Nanobody substitutions against a fungal SAM domain-containing protein

A binding site built from both oily and charged side chains poses two demands at once: the binder has to cover nonpolar surface closely, and it has to find partners for the polar groups it takes away from water. The target here, a SAM domain-containing protein from Rhizophagus irregularis (possibly a single domain of it), is rich in both kinds of residue. The binder is a 126-residue nanobody. All structures and binding effects described are computed, and nothing has been measured.

Target sequence: MDLCLKEIIHNFTTNELLFYLDNLNLQLDQEDIEILKRSKISGPNFLHLNKEDLLRINLELGPAITLSVFISKINAGTVQQEDLIPCIMRMKRPYSEYF

Starting nanobody: QVQLQESGGGLVQAGGSLRLSCAASGNDFSRMTLGWYRQAPGKERELVASISRGGVTNYADSVKGRFTISRDNAKNTVYLQMNSLKPEDTAVYYCAAADAGSVVFGLFFEDDYSYWGQGTQVTVSS

Here is the predicted structure of the unmutated complex.
Amino acid sequence: MDLCLKEIIHNFTTNELLFYLDNLNLQLDQEDIEILKRSKISGPNFLHLNKEDLLRINLELGPAITLSVFISKINAGTVQQEDLIPCIMRMKRPYSEYF
Amino acid sequence: QVQLQESGGGLVQAGGSLRLSCAASGNDFSRMTLGWYRQAPGKERELVASISRGGVTNYADSVKGRFTISRDNAKNTVYLQMNSLKPEDTAVYYCAAADAGSVVFGLFFEDDYSYWGQGTQVTVSS
Repeated sequence: MDLCLKEIIHNFTTNELLFYLDNLNLQLDQEDIEILKRSKISGPNFLHLNKEDLLRINLELGPAITLSVFISKINAGTVQQEDLIPCIMRMKRPYSEYF
Repeated sequence: QVQLQESGGGLVQAGGSLRLSCAASGNDFSRMTLGWYRQAPGKERELVASISRGGVTNYADSVKGRFTISRDNAKNTVYLQMNSLKPEDTAVYYCAAADAGSVVFGLFFEDDYSYWGQGTQVTVSS
């Protein structure tokens, strides 16, 4: 399980989460980002969302599936990011300073 | 390849304002994440502000409410409007850019940014 990624995401504010998601290749458009913002989805909440929750906040089916699959992979520890720096090297500062 | 060129630095009195500009040459500006970093003498380089390709902004706590990052994709330019400047804002300011999808844990990691300007000096006198 990739505990480092899960812990970093868990500590994101809504704005930090949206910045992160917008920089990924998840094909989210501005409307998708605005829906998440209006719903005040933060790191802790994000990791507990499923497809049904995402549809309830009026995401379209495509983005809802995309995000639900991504969340599942994070929680299962199977997220593979090809440009990833080892978790130890990403923590150039004490963990508490990122949040 | 992207090349970044900062401008707008200089000497300013405390309480004053400056606007930094960073012009990008090359393709793909509109798909990049842009950031402003600064390095004061004897300190590590730190993130000041960043803006995603979709316009989501992020600010260091020390500048929130005083600085505004913006981008103009038609001019391939990112801006940093700095208001209510303080002596502790004195630093060399760097423009940085990252390709889409290359930002890993990306709110605060300078290692995610592949392209850097040469820096512009901002000096705030008391």

Residues are numbered sequentially along each chain, without an antibody numbering scheme. Substitutions are always in the nanobody, and each round is compared with the parent, the best design so far. The starting design is the first parent, and its position on the target is too uncertain for contacts to be assigned.

Round 1 makes Leu107Arg in CDR3, replacing a leucine that has no known partner. The design ranks about the same and is not kept. Trading a hydrophobic side chain for a positive one leaves the placement just as uncertain.

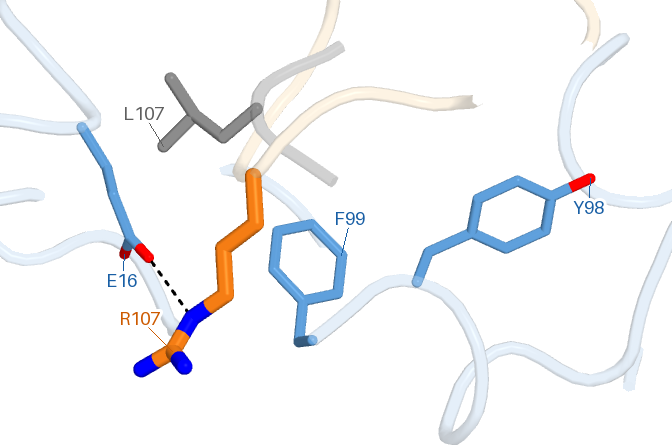
Leu107Arg near target Glu16, Tyr98 and Phe99, with the old binder overlaid on the new pose; in close-ups the old side chain is gray, the new one orange and target residues blue. In every panel, a dashed line is a polar contact in that particular model; the text goes by what most predictions agree on, which may be fewer bonds.

Round 2 pairs Val104Arg with Phe105Gly, adding a charge to CDR3 and removing the ring beside it. Computed binding holds level, and the parent stays. No dependable binding mode emerges.

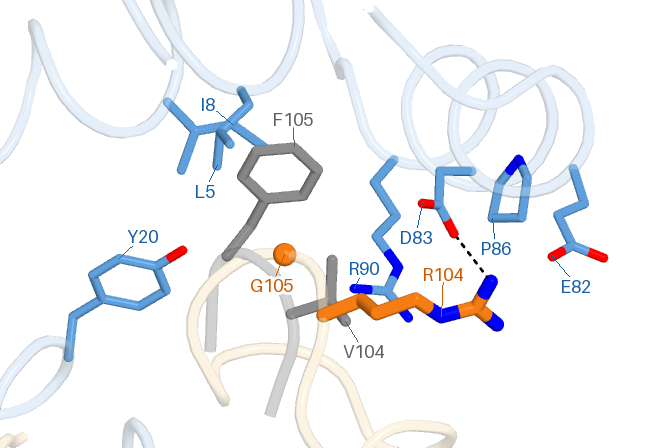
Phe105Gly and Val104Arg with target Tyr20, Glu82, Asp83 and Arg90.

Round 3 combines Ser52Glu and Gly54Ser in CDR2 with Gly101His and Phe105Asn in CDR3. This design ranks worse and is dropped. Losing two glycines may restrict the loops, but there are no trustworthy contacts to support an explanation.

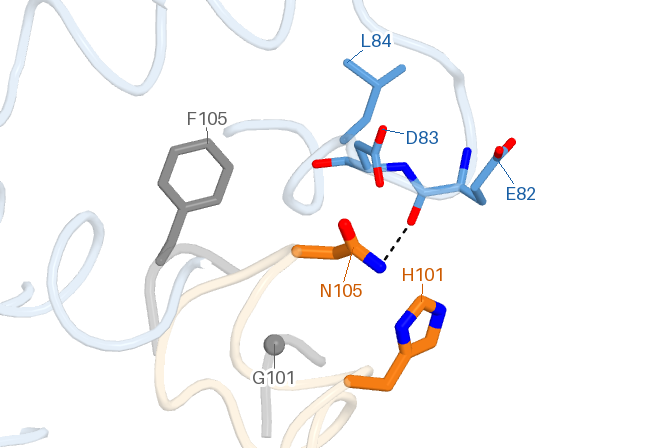
Phe105Asn and Gly101His with target Glu82, Asp83 and Leu84, the old binder overlaid on the new pose.

Round 4 reaches all three loops, with Thr33Glu in CDR1, Gly54Leu in CDR2, and Ser102Pro and Asp111Ile in CDR3. Computed binding goes down, so none is retained. Charge and backbone freedom change together, and the unresolved pose cannot show which matters.

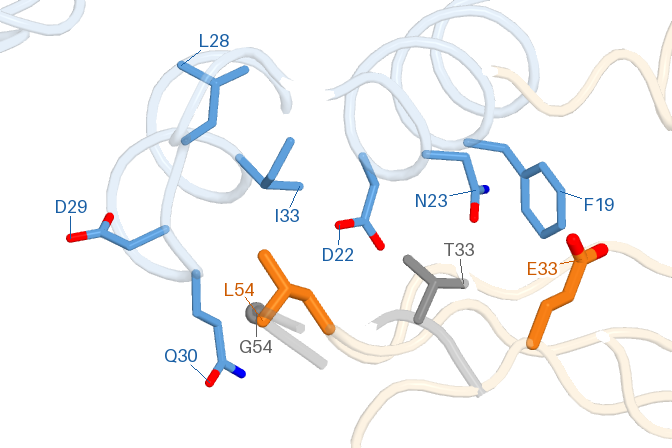
Gly54Leu and Thr33Glu with target Phe19, Asp22, Asn23 and Gln30.

Round 5 enlarges two side chains through Ser52Arg in CDR2 and Val103Phe in CDR3. The variant underperforms in silico and is set aside. Its placement is also unsettled, so crowding is only a guess.

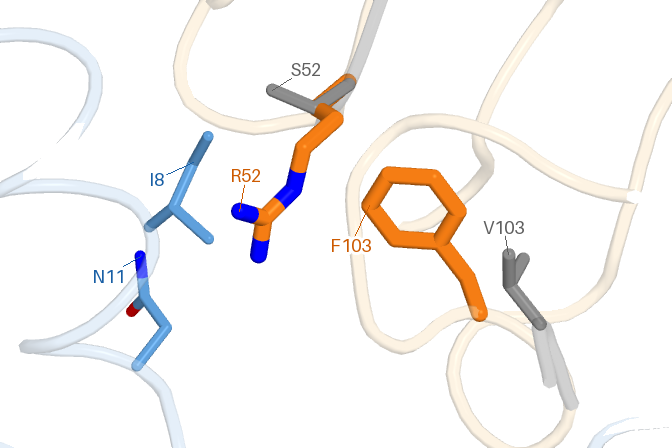
Ser52Arg and Val103Phe with target Ile8 and Asn11, the old binder overlaid on the new pose.

Round 6 tries Leu34Phe alone in CDR1. The ranking is essentially unchanged, and the leucine stays. This position usually faces a nanobody's core, which may be why it has little effect.

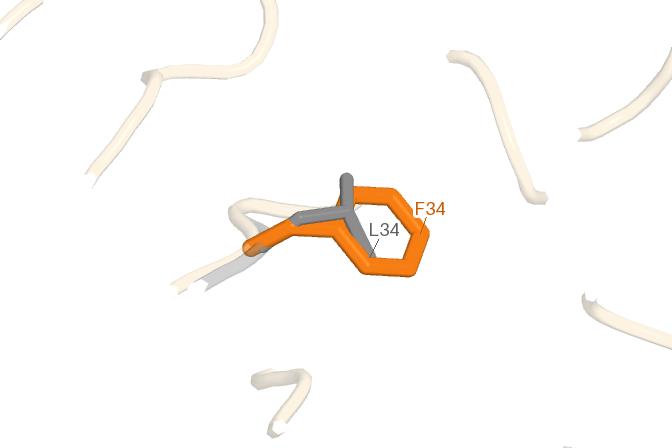
Leu34Phe, with no target residue near enough to draw.

Round 7 makes Arg53Ser and Val56Ile, taking a positive charge out of CDR2 and adding a little nonpolar bulk. It performs about as well as the parent in silico and is not adopted. The nanobody still has no defined seat on the target.

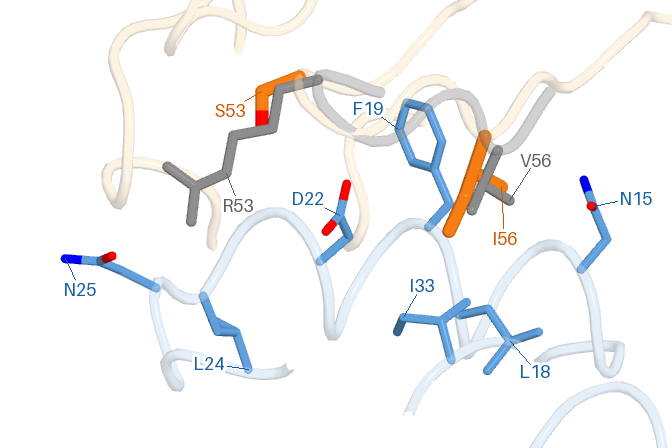
Val56Ile and Arg53Ser with target Leu18, Phe19, Asp22 and Asn25.

In round 8, CDR2 receives Ser52Trp and Asn58Lys. The pair ranks worse and is discarded, again with no reliable pose. All three designs with a much larger residue at 52 have now lost ground, which suggests a size limit, although each carries other changes.

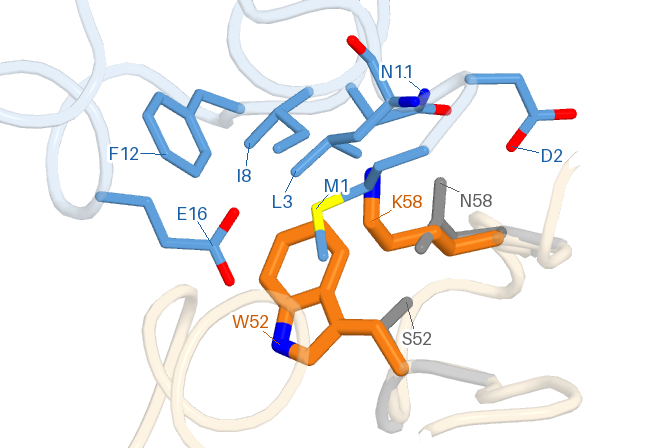
Ser52Trp and Asn58Lys with target Leu3, Ile8, Phe12 and Glu16, the old binder overlaid on the new pose.

Round 9 tests Arg53Lys alone, keeping the positive charge in CDR2 but on a smaller group. Computed binding is about the same, and the pose remains undetermined. The parent is unchanged.

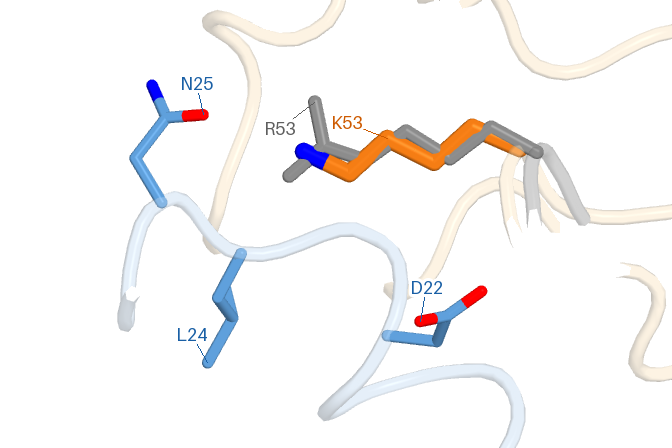
Arg53Lys with target Asp22, Leu24 and Asn25.

Round 10 replaces two CDR3 rings with acids, through Phe105Asp and Phe109Glu. Computed binding falls, and both are rejected. Carboxylates are costly to bury and might be repelled by this acidic target, but no contacts can be assigned to check either idea.

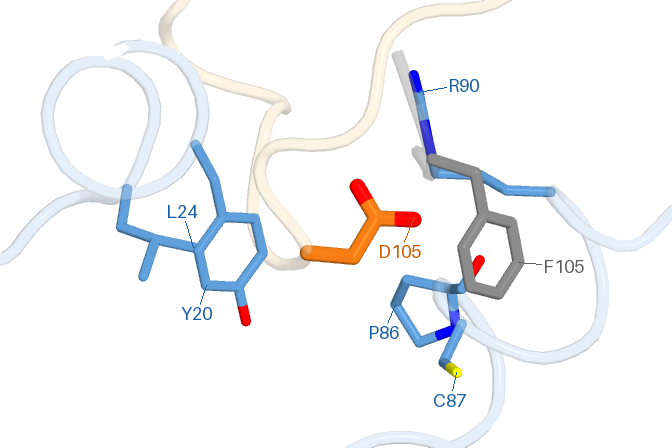
Phe105Asp with target Tyr20, Pro86 and Arg90, the old binder overlaid on the new pose.

Round 11 combines Arg53Lys and Gly54Phe in CDR2 with Val104Arg and Phe109Ile in CDR3, all at positions without known partners. The design outperforms in silico and becomes the parent, now with a defined pose. Lys53 hydrogen-bonds to the backbone of the target's Asp22. Phe54 bonds to that aspartate through its own backbone and lies against target Asp22, Asp29 and Gln30. In CDR3, Arg104 forms a salt bridge with target Asp83, and Ile109 meets target Tyr98. Gaining a foothold with both loops may be what settles the pose. No single substitution can take the credit, and Arg53Lys alone made no difference in round 9.

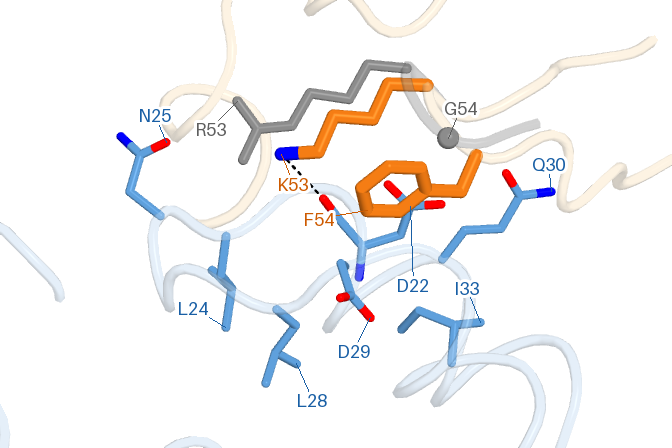
Gly54Phe and Arg53Lys with target Asp22, Leu28, Asp29 and Gln30.

Round 12 makes Ser52Thr in CDR2, where the serine sits against Phe19 and Asp22 on a target helix and hydrogen-bonds to Asp22. Computed binding goes up by a large margin, and the threonine is carried forward. It keeps the same partners and the same bond, so the contacts alone do not explain the gain. Its extra methyl may fill space at the helix or steady the hydroxyl. Elsewhere, Arg104 gives up its salt bridge and rests against target Glu82, while Thr33 leaves target Phe19 and Phe105 leaves target Asp83. Those contacts appear dispensable.

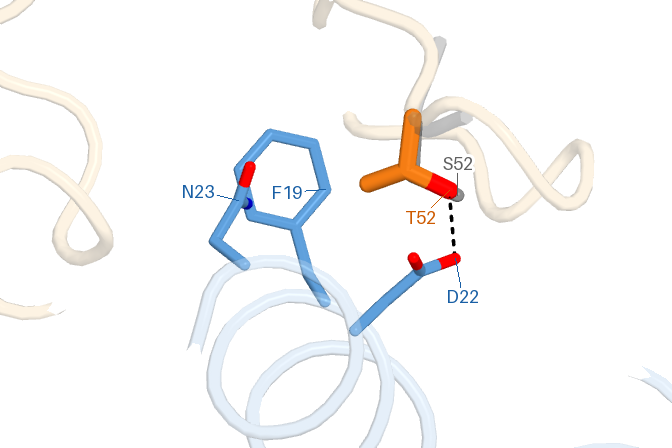
Ser52Thr with target Phe19, Asp22 and Asn23.

Round 13 makes Thr52Ser, Arg104Val, Phe108Pro and Ile109Phe. In the parent, Thr52 holds target Phe19 and Asp22, Arg104 touches Glu82, Phe108 lies on Phe19, and Ile109 now sits against Pro86 and Met89. The variant ranks worse and is not kept. Ser52 retains the threonine's partners, Val104 only grazes target Pro86, Pro108 finds no lasting contact, and Phe109 turns to target Tyr98. Thr33 returns to target Phe19, but Lys53 loses a salt bridge that it makes with Asp22 in the parent. Removing the methyl at 52 probably contributes, given round 12, and proline could add to the loss because it has no backbone NH to donate.

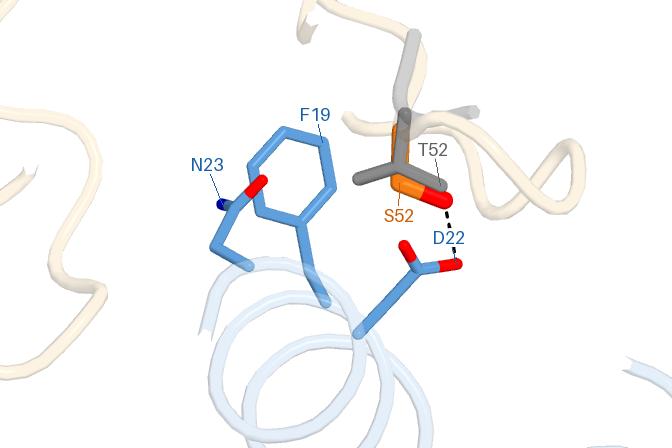
Thr52Ser with target Phe19, Asp22 and Asn23.

Round 14 makes Phe54Leu and Leu107Phe. Phe54 covers target Asp22, Asp29 and Gln30, while Leu107 in CDR3 nestles among target Ile8, Phe12, Tyr20 and Arg90. The two designs rank about level, so the parent stands. Leu54 reproduces the ring's contacts, including the backbone hydrogen bond, and Phe107 meets target Leu5, Ile8, Phe12, Tyr20 and Phe99. Both positions seem to accept either hydrophobic residue, unless opposing effects cancel.

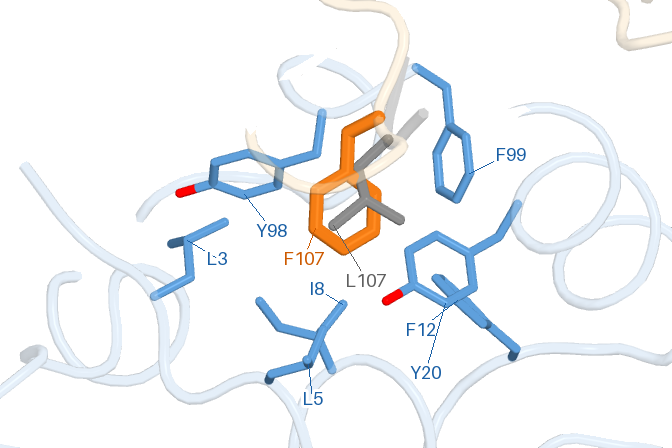
Leu107Phe with target Leu5, Ile8, Phe12, Tyr20 and Phe99.

Round 15 shrinks two CDR3 neighbours with Phe108Leu and Ile109Ala. The phenylalanine touches target Phe19, and the isoleucine touches Pro86 and Met89. This design ranks better and takes over as parent. Leu108 rests on target Asn23 and forms a backbone-to-backbone hydrogen bond with Phe99, the target's C-terminal residue, while Ala109 sits against Tyr98. The rest of the loop gains too: the Gly106 backbone bonds to target Asn23, Leu107 reaches Tyr98, and Asp111 pairs with Arg93, although Arg104 leaves Glu82. Smaller side chains plausibly let the loop lie close enough for its backbone to take part, though the two substitutions cannot be separated.

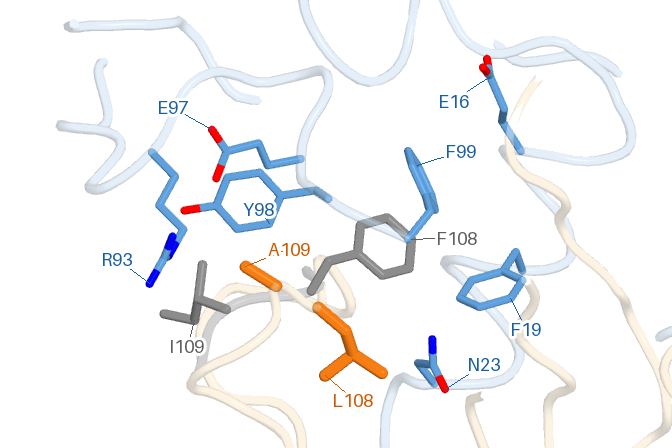
Phe108Leu and Ile109Ala with target Phe19, Asn23, Tyr98 and Phe99.

Round 16 makes Ser102Asp, Phe105Tyr, Gly106Thr and Tyr113His, all in CDR3. In this parent, Ser102 brushes target Asn23 and Leu24, Phe105 lies against Asp83 and Met89, Gly106 bonds to Asn23, and Tyr113 just reaches Phe99. Computed binding drops sharply, and the set is rejected. The nanobody shifts on the target, leaving Asp102, Tyr105 and His113 without stable partners and Thr106 in only faint contact with target Ile85 and Tyr95. Phe54 also loses target Leu28, Leu107 loses Tyr20, and the bond from Leu108 to Phe99 breaks. A branched residue may not fit the turn that glycine allows at 106, but any of the four changes could contribute.

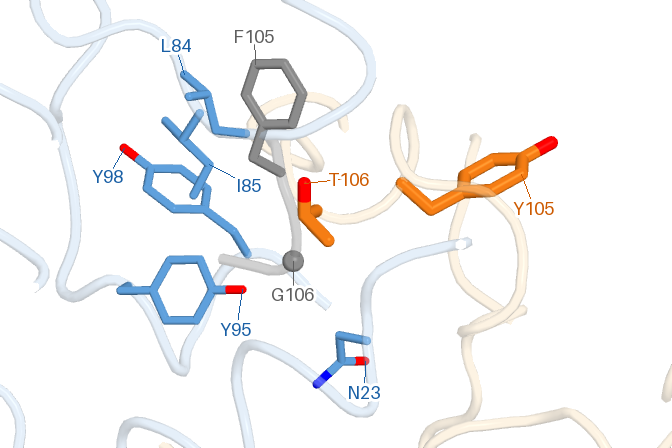
Phe105Tyr and Gly106Thr with target Asn23, Ile85, Tyr95 and Tyr98, the old binder overlaid on the new pose.

The best design overall comes from round 15. It carries Ser52Thr, Arg53Lys, Gly54Phe, Val104Arg, Phe108Leu and Phe109Ala, ranks far better than the start, and has a confidently predicted interface.

Final nanobody: QVQLQESGGGLVQAGGSLRLSCAASGNDFSRMTLGWYRQAPGKERELVASITKFGVTNYADSVKGRFTISRDNAKNTVYLQMNSLKPEDTAVYYCAAADAGSVRFGLLAEDDYSYWGQGTQVTVSS

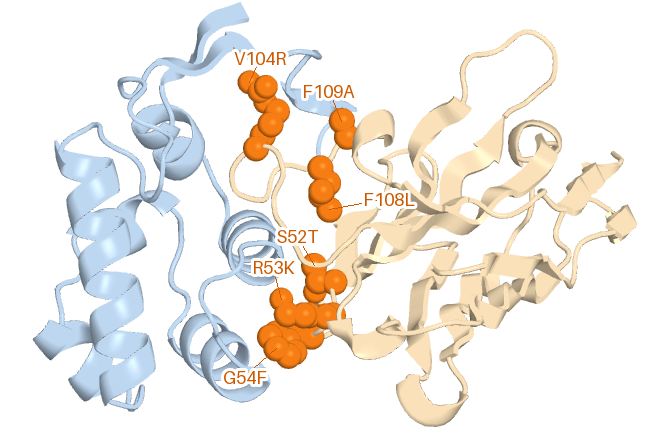
The whole final complex, with the target pale blue, the nanobody pale orange and side chains that differ from the start as orange spheres.

The predictions favor a binder that grips the target helix bearing Phe19, Asp22 and Asn23. Position 52 does best with threonine, whose compact side chain offers both nonpolar contact and a hydroxyl for Asp22, and this is the only gain isolated to one substitution. Lys53 supplies a positive charge for the same aspartate, and position 54 takes phenylalanine or, apparently, leucine. Binder Ser50, Val56 and Asn58 help enclose Phe19, Thr33 bonds to Asn23, and the Thr57 backbone bonds to target Asn15.

In CDR3, the predictions favor a hydrophobic residue at 107 among target Phe12, Tyr20, Tyr98 and Phe99, flanked by Gly106 and Leu108 with their backbone hydrogen bonds, and followed by a small alanine at 109. Phe105 covers target Asp83 and Met89, and Asp111 answers target Arg93, whereas Arg104 ends without a steady partner. The changes to avoid, all seen only in combination, are large or charged residues at 52, polar replacements at 105, threonine at 106, proline at 108 and an acid at 109.